# A minibinder's helices and tail against NatC

The starting design is a 74-residue minibinder that sits on its target, the N-terminal methionine N(alpha)-acetyltransferase NatC, using two helices and a C-terminal tail.

Target sequence: MATALPPIDYVGYESEHQLAGMMSLIENDLSEPYSIYTYRYFLHQWPKLSFLAMDKEKCIGVIVCRLDRHGTKSNRGYIAMLAVSKEYRKRKIGSTLVQMAIEAMKTAGADEIVLETEYTNQSAIALYQQMGFIKDKRLFRYYLNGVDAFRLKLFCRTESSVPQ

Starting binder: DELIEERFKRFENRPDFRNPQKDINELIEELEELYKELGYSEEEIDELILSFLKLVMKYFRRHRRFFFIFRFRE

Predicted complex (target, then binder):
């Protein structure tokens, strides 16, 4: 095993040829896998809001998002899925994917972006807070094991108007 | 249509709701098999199941009883 860090390519979701790698990576984090149709629900409706981290042809990180109207006046982005291969942790892959997703959702018109995480997950919460997310709500017994979640929210700065 | 309504009632009547993703997966499999038996093409089946999932996601958000659980693992 080489000790040098391989280059990591960050790519957008393009087509279902990428899907098997995404599913395999996410399934490692789940007690019950999602159907391929659940992935298609997100990827067919918001393909430009999902990104992969690649080590050559191996998918080692994935983020899947959606963007909906929330209420009558705002657009809310959601980070629906985020997974990073255990062998590639502590290389800022997760934060890079989140940053890419935030920019994509802002470009698509999000006024705010939300996600949920276990309330005990201090490292994830700290990571999101460093990126500008704030704690919005505590969700009672949100997860199957009875653990509460925090909903974290990022208010988008919609005034970035520097032309290219 | 009546089959889809009956399946939504299953979600409402489950006593513990501990694994709603498993119930959704089973419904998707049953629908896929049904549409194959009815002779729909693979592309038609994809569209029908996507339409079903749009209803499921809308239902869960309105009733706040079932959540898809997504989380970042460190």
């Amino acid at each position: 095993m080489a000790t040098a860090l391989p280059p990591i390519d960050y790519v957008g979701y393009e087509s279902e040829h990428q899907l098997a790698g995404m599913m395999s990576l996410i399934e490692n984090d789940l007690s019950e896998p999602y159907s391929i149709y659940t992935y298609r629900y997100f990827l067919h409706q918001w393909p430009k809001l999902s990104f992969l981290a690649m080590d050559k042809e191996k998918c080692i990180g994935v983020i899947v998002c959606r963007l909906d109207r929330h209420g009558t006046k705002s657009n809310r982005g959601y980070i629906a899925m985020l997974a990073v291969s255990k062998e590639y942790r502590k290389r800022k892959i997760g934060s890079t994917l989140v940053q890419m997703a935030i920019e994509a959702m802002k470009t698509a018109g999000a006024d705010e972006i939300v996600l949920e995480t276990e309330y005990t997950n201090q490292s994830a919460i700290a990571l999101y807070q460093q990126m500008g997310f704030i704690k919005d709500k505590r969700l009672f017994r949100y997860y199957l094991n009875g653990v509460d979640a925090f909903r974290l929210k990022l208010f988008c700065r919609t005034e970035s108007s520097v032309p290219q | 249509d009546e089959l889809i309504e009956e399946r939504f009632k299953r979600f409402e009547n489950r006593p513990d709701f501990r694994n709603p993703q498993k119930d959704i997966n089973e419904l998707i499999e049953e629908l896929e098999e049904l549409y194959k038996e009815l002779g729909y093409s693979e592309e038609e089946i994809d569209e029908l199941i996507l339409s079903f999932l749009k209803l499921v996601m809308k239902y869960f958000r309105r009733h706040r009883r079932f959540f898809f659980i997504f989380r970042f693992r460190e």

The binder's second and third helices lie against the target's E32, Y34, Y37, R40 and Y41. Its phenylalanine-rich tail runs past the target's Y143 toward a strand carrying A80, M81 and L82.

Every structure and outcome here comes from a prediction model, so effects on binding are presumably reasonable guesses, but none is measured. Each mutant is built on and compared with the baseline, the best design up to that point.

## The third helix and the tail

What does M57F do in the binder's third helix? The prediction is essentially unchanged. Methionine rests against the target's Y41, and phenylalanine does the same, so either hydrophobic side chain seems adequate. The baseline keeps M57.

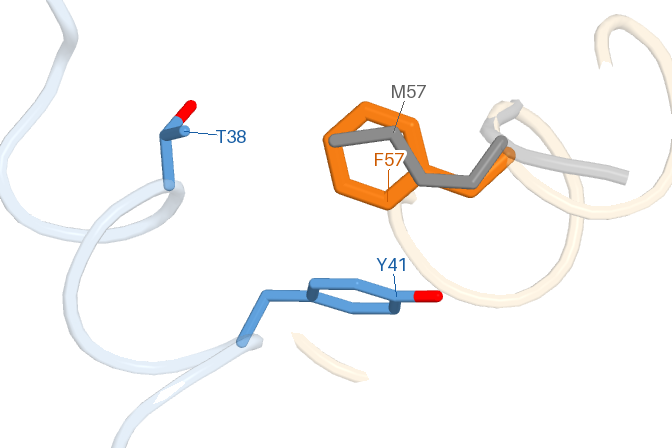
M57F beside the target's T38 and Y41, with the old side chain in gray, the new one in orange and target residues in blue. Throughout, dashed lines are the polar contacts of just the one model drawn; the text follows the consensus of the predictions, so the two can differ.

How does the tail take I69V? The calculation has no real preference, and I69 stays. The shorter valine loses contact with the target's Y143 but keeps the backbone hydrogen bond to target Y34, which may be the more important interaction.

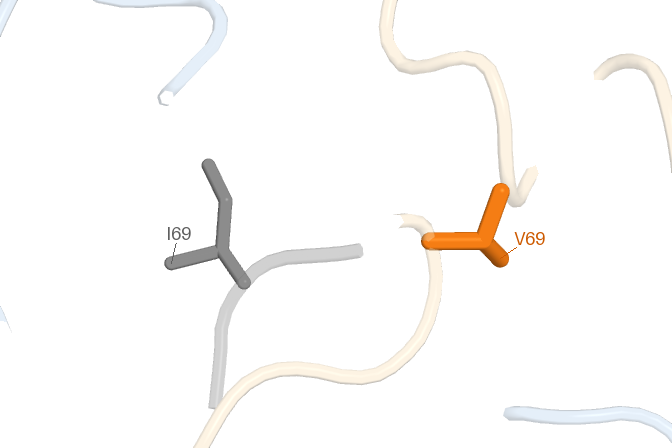
I69V, with the old binder overlaid on the new pose and no target residue near enough to draw.

What about F72S, farther along the tail? This mutant also comes out level with the baseline and is not kept. Phenylalanine nestles against the target's L82, V84 and G94, with a backbone hydrogen bond to N121. The model cannot place the serine reliably, so contacts do not explain the tie.

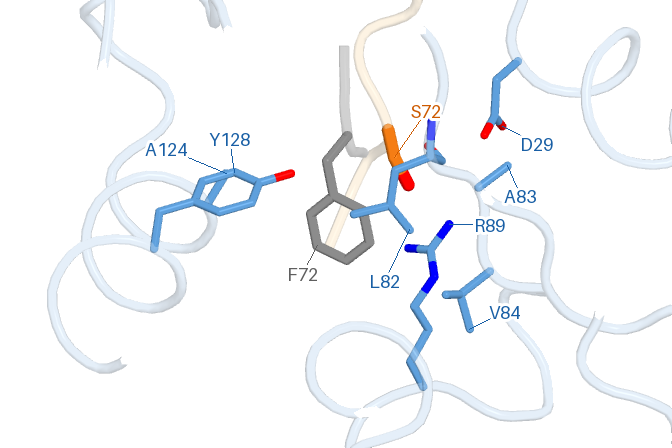
F72S amid target residues including L82, V84, R89 and A124.

How do E32D, M57W and E74D fare together? The modelled interface deteriorates, and the mutant is dropped. In the baseline, binder E32 hydrogen-bonds to target Y37, M57 leans on target Y41, and E74 bonds to the backbone of target R89. The mutant's pose is too uncertain to say what replaces these contacts or which substitution is responsible.

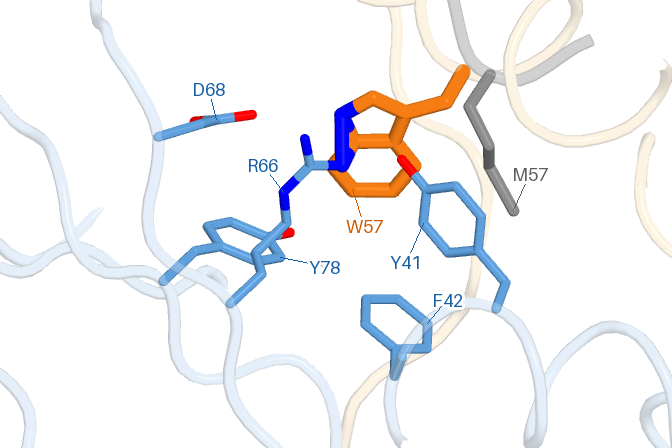
M57W with the target's Y41, F42, R66, D68 and Y78.

What happens with R64E, in the loop after the third helix? It is expected to enhance affinity greatly. The arginine has no consistent partner, whereas glutamate forms salt bridges with the target's K137 and R151. Binder N19 also comes to touch target L144. The likely reason for the gain is that a negative side chain now faces a positive patch. This mutant becomes the baseline.

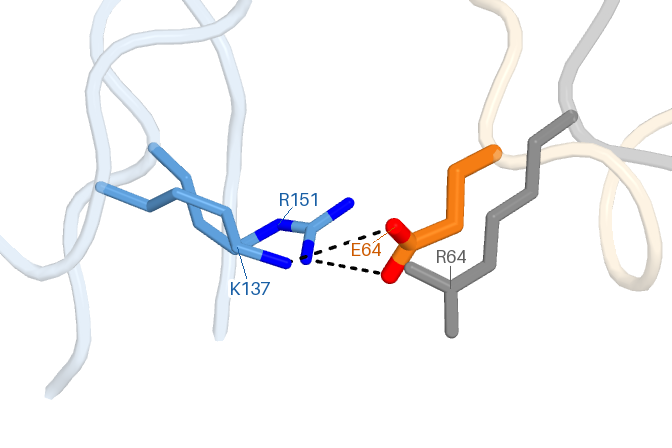
R64E near the target's K137 and R151, with the old binder overlaid on the new pose.

Where does combining M57F, F66P and F70H lead? The mutant comes out ahead in the prediction, and all three substitutions are carried forward. Binder F57 keeps methionine's contacts with target Y41 and F42, while P66 touches target Y143 as well as Y142. H70 holds on to target L82, reaches L115 and T117, and hydrogen-bonds to Y128, which phenylalanine's ring cannot do.

Nearby, binder F67 gains target Y34 and F68 gains target Y78 and A80, although the salt bridge from binder R61 to target D68 goes. M57F was neutral alone on the starting design, which hints that the loop substitutions matter more, but neither is tested separately.

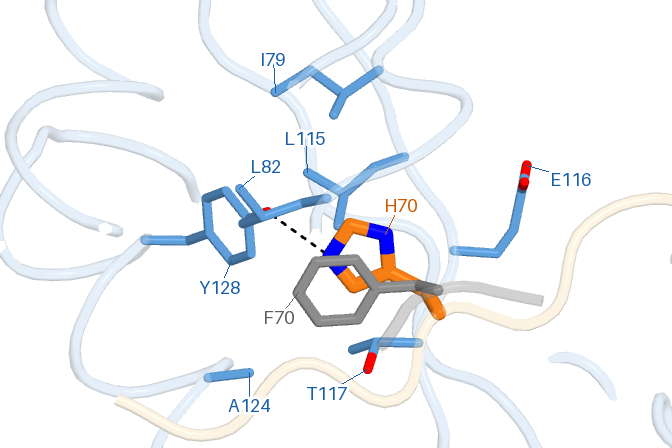
F70H among target residues including L82, L115, T117 and Y128.

## The paired helices and the loop beyond them

What is the effect of I28A in the second helix? The calculation strongly disfavors it, so I28 remains. Isoleucine lies against the target's Y37, and alanine is too short to maintain that contact. Binder F57 also loses target F42. New polar contacts appear elsewhere, but they apparently cannot make up for the lost hydrophobic packing.

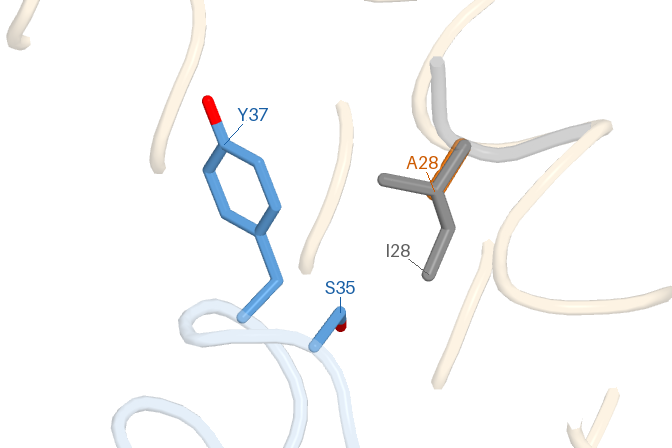
I28A next to the target's S35 and Y37.

How does the set Q21A, I49M and L53M compare? It falls behind in the prediction and is set aside. Binder A21 still touches target Y34 but loses glutamine's contact with target E32, and binder N25 loses its hydrogen bond to that same glutamate. Both methionines stay on target Y37, with M53 retaining Y41 and adding T38. In the tail, F72 lets go of target N121 and A124. A looser hold on target E32 is one plausible cause, though the substitutions cannot be separated.

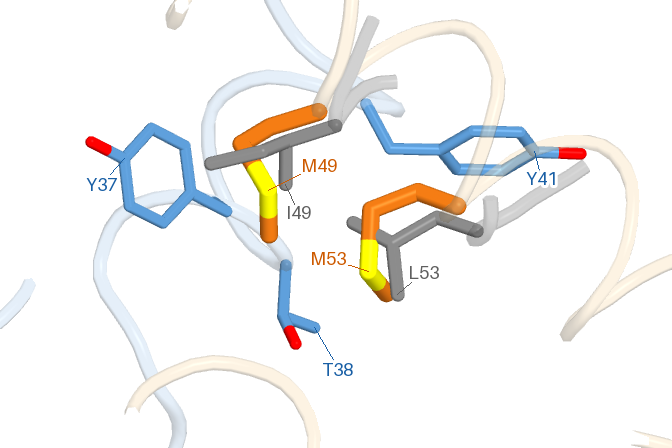
L53M and I49M beside the target's Y37, T38 and Y41.

What does E64K do to the loop? It is expected to reduce affinity sharply. The salt bridges to target K137 and R151 vanish, and lysine only grazes target Y142. Both positive residues tried here fare much worse than glutamate, which supports charge complementarity as the explanation. E64 is retained.

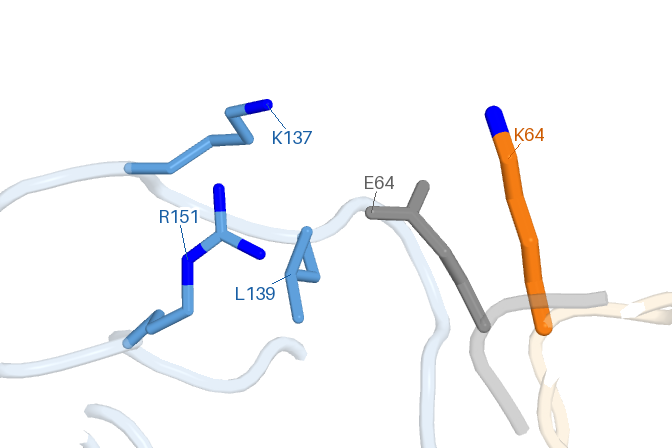
E64K with the target's K137, L139 and R151.

How does the third helix respond to D46Q, I49A and K54W? The modelled interface deteriorates substantially, and none is kept. Glutamine at binder position 46 trades a salt bridge with target R40 for a hydrogen bond. A49 still reaches target Y37, though with less hydrophobic surface to offer, and W54 lies against target Y41, which lysine only brushes. Lost charge pairing, a smaller side chain and the new ring could each contribute.

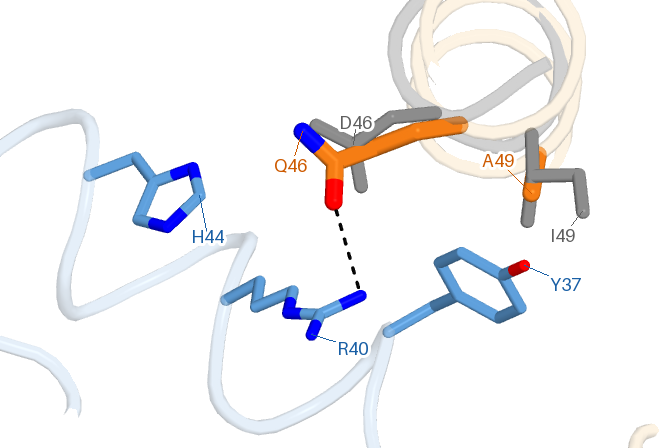
D46Q and I49A near the target's Y37, R40 and H44.

## The tail and its hydrophobic pocket

What comes of I49M, I69D and F72R together? The prediction hardly moves, and the baseline stands. Binder M49 preserves the contact with target Y37. D69 gives up target L30 and Y143 but keeps its backbone bond to Y34. R72 abandons the pocket formed by target L82, V84, G94, A124 and L127, making only a glancing contact with N121. New helix contacts, such as binder I45 with target Y37, may compensate, but the tie has no clear structural explanation.

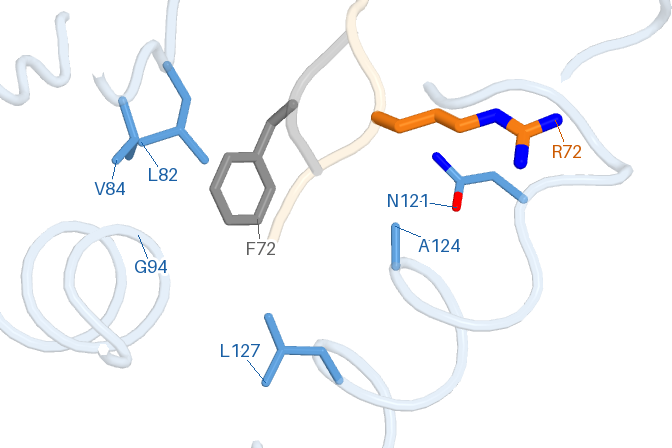
F72R with the target's L82, V84, G94, N121, A124 and L127.

And the combination of I45M, F57H and F72W? It comes out far behind in the prediction and is discarded. Binder position 45 only skims target Y37 with either side chain. H57 hydrogen-bonds to target Y41 and R66 but loses F42. W72 stays in the pocket, adding target S95 and Y128 while losing V84 and the backbone bond to N121.

Binder E64 also loses its salt bridge to target R151, and P66 and F67 slip off target Y143 and Y34, respectively. The tail seems to be displaced, though no single substitution can be blamed.

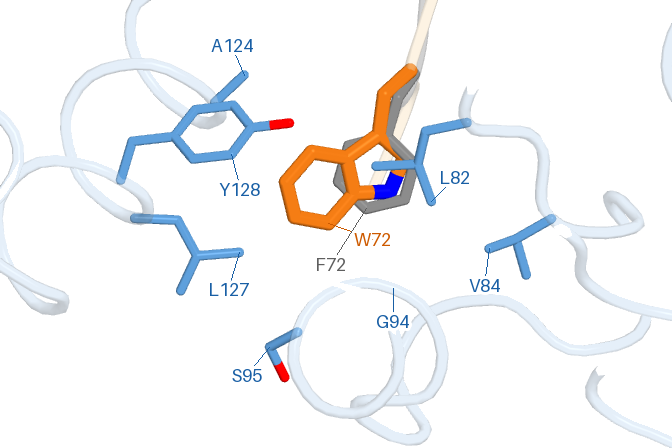
F72W among target residues including L82, S95, L127 and Y128.

What does I69D do on its own? The calculation rates it about equal to the baseline, which keeps I69. Aspartate again sheds target L30 and Y143 while the backbone bond to Y34 survives. Together with the valine result, this suggests that the position contributes mainly through its main chain.

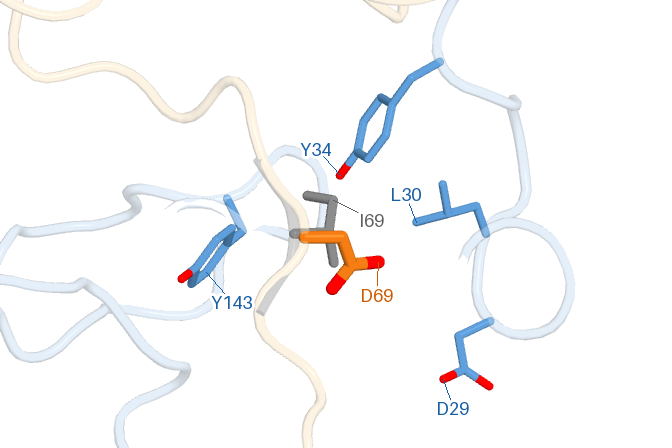
I69D near the target's D29, L30, Y34 and Y143.

## The edges of the helical face

How does K54F play out in the third helix? The calculation disfavors it by a wide margin, and K54 stays. Neither side chain does more than brush target Y41, so local contacts do not explain the drop. Farther away, binder F68 loses target Y78 and I69 loses target L30. The earlier mutant containing K54W also did poorly, which is consistent with this site being unsuited to an aromatic ring.

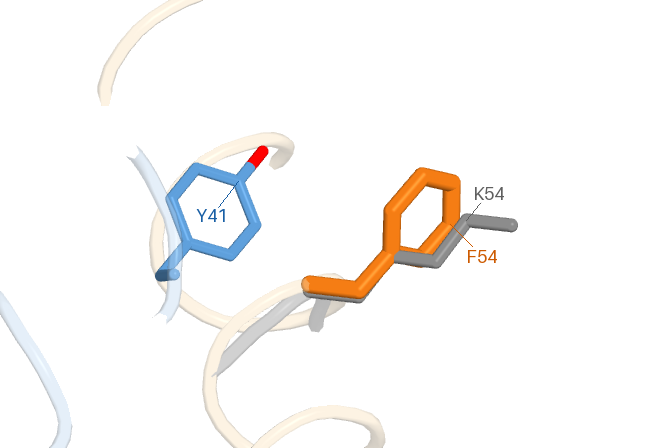
K54F beside the target's Y41.

What follows from K22Y in the second helix? Predicted affinity falls steeply, and the substitution is not adopted. Tyrosine touches target E32 just as lysine does, but it offers no positive charge to that acidic neighbor. This may account for the loss, although the lysine forms no salt bridge there in the model. Binder Q21 also loses target E32, and F57 loses target F42.

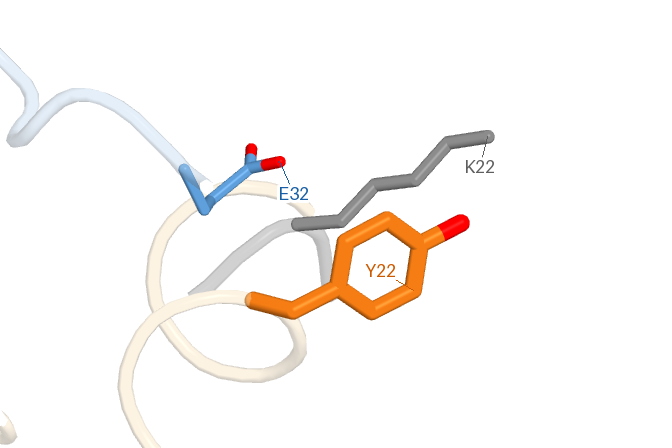
K22Y next to the target's E32.

What do N25V, R61K and F72H do as a group? The modelled interface becomes much worse, so the baseline is unchanged. Binder V25 touches target S35 but cannot make asparagine's hydrogen bonds to target E32 and the backbone of P33. K61 leaves the like-charged target R66 and just grazes target R69 and H70. H72 keeps only target L82 from the pocket. Since serine and arginine were tolerated at position 72, the lost N25 bonds are a reasonable suspect, but they are not tested alone.

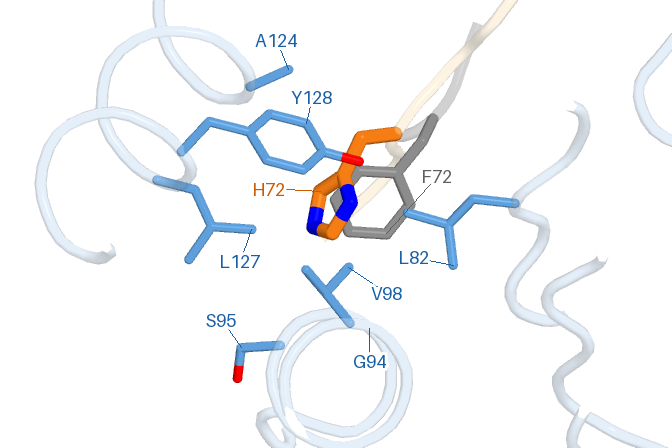
F72H among target residues including L82, G94, A124 and L127.

## The complex as a whole

The best design carries M57F, R64E, F66P and F70H. It comes out far ahead of the starting design in the prediction, and its interface is modelled with confidence.

Final binder: DELIEERFKRFENRPDFRNPQKDINELIEELEELYKELGYSEEEIDELILSFLKLVFKYFRRHERPFFIHRFRE

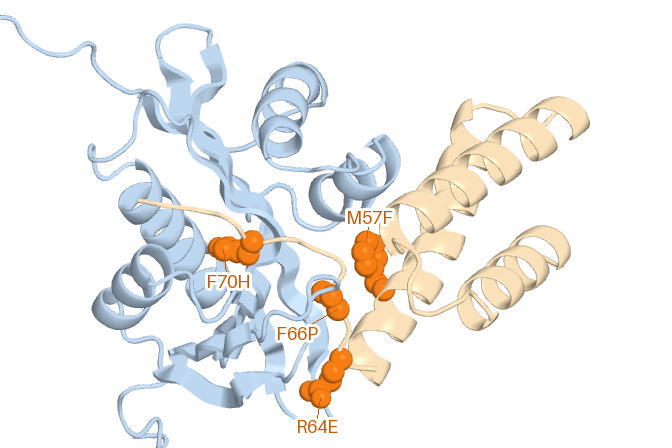
The final complex, with the target in pale blue, the binder in pale orange and side chains that differ from the start as orange spheres.

Against NatC, the predictions most clearly favor a negative side chain at binder position 64, facing the target's K137 and R151. They also favor hydrophobic cover for target Y37, Y41 and F42. Binder I28 has the strongest evidence here, accompanied by I49, L53 and either phenylalanine or methionine at 57. Around this core, the preferred design keeps binder Q21, K22 and N25 near target E32, and binder D46 paired with target R40.

In the tail, the calculation favors P66 and H70, introduced together with F57. Proline rests on target Y142 and Y143, histidine bonds to target Y128, and binder F67 and F68 supply aromatic packing between them. Position 69 tolerates different side chains while its backbone holds target Y34. F72 fills a hydrophobic pocket but appears replaceable, although the combinations containing tryptophan or histidine there fare poorly.

The changes to avoid, according to the predictions, are a positive charge at binder position 64, alanine at 28, and an aromatic ring in place of K22 or K54.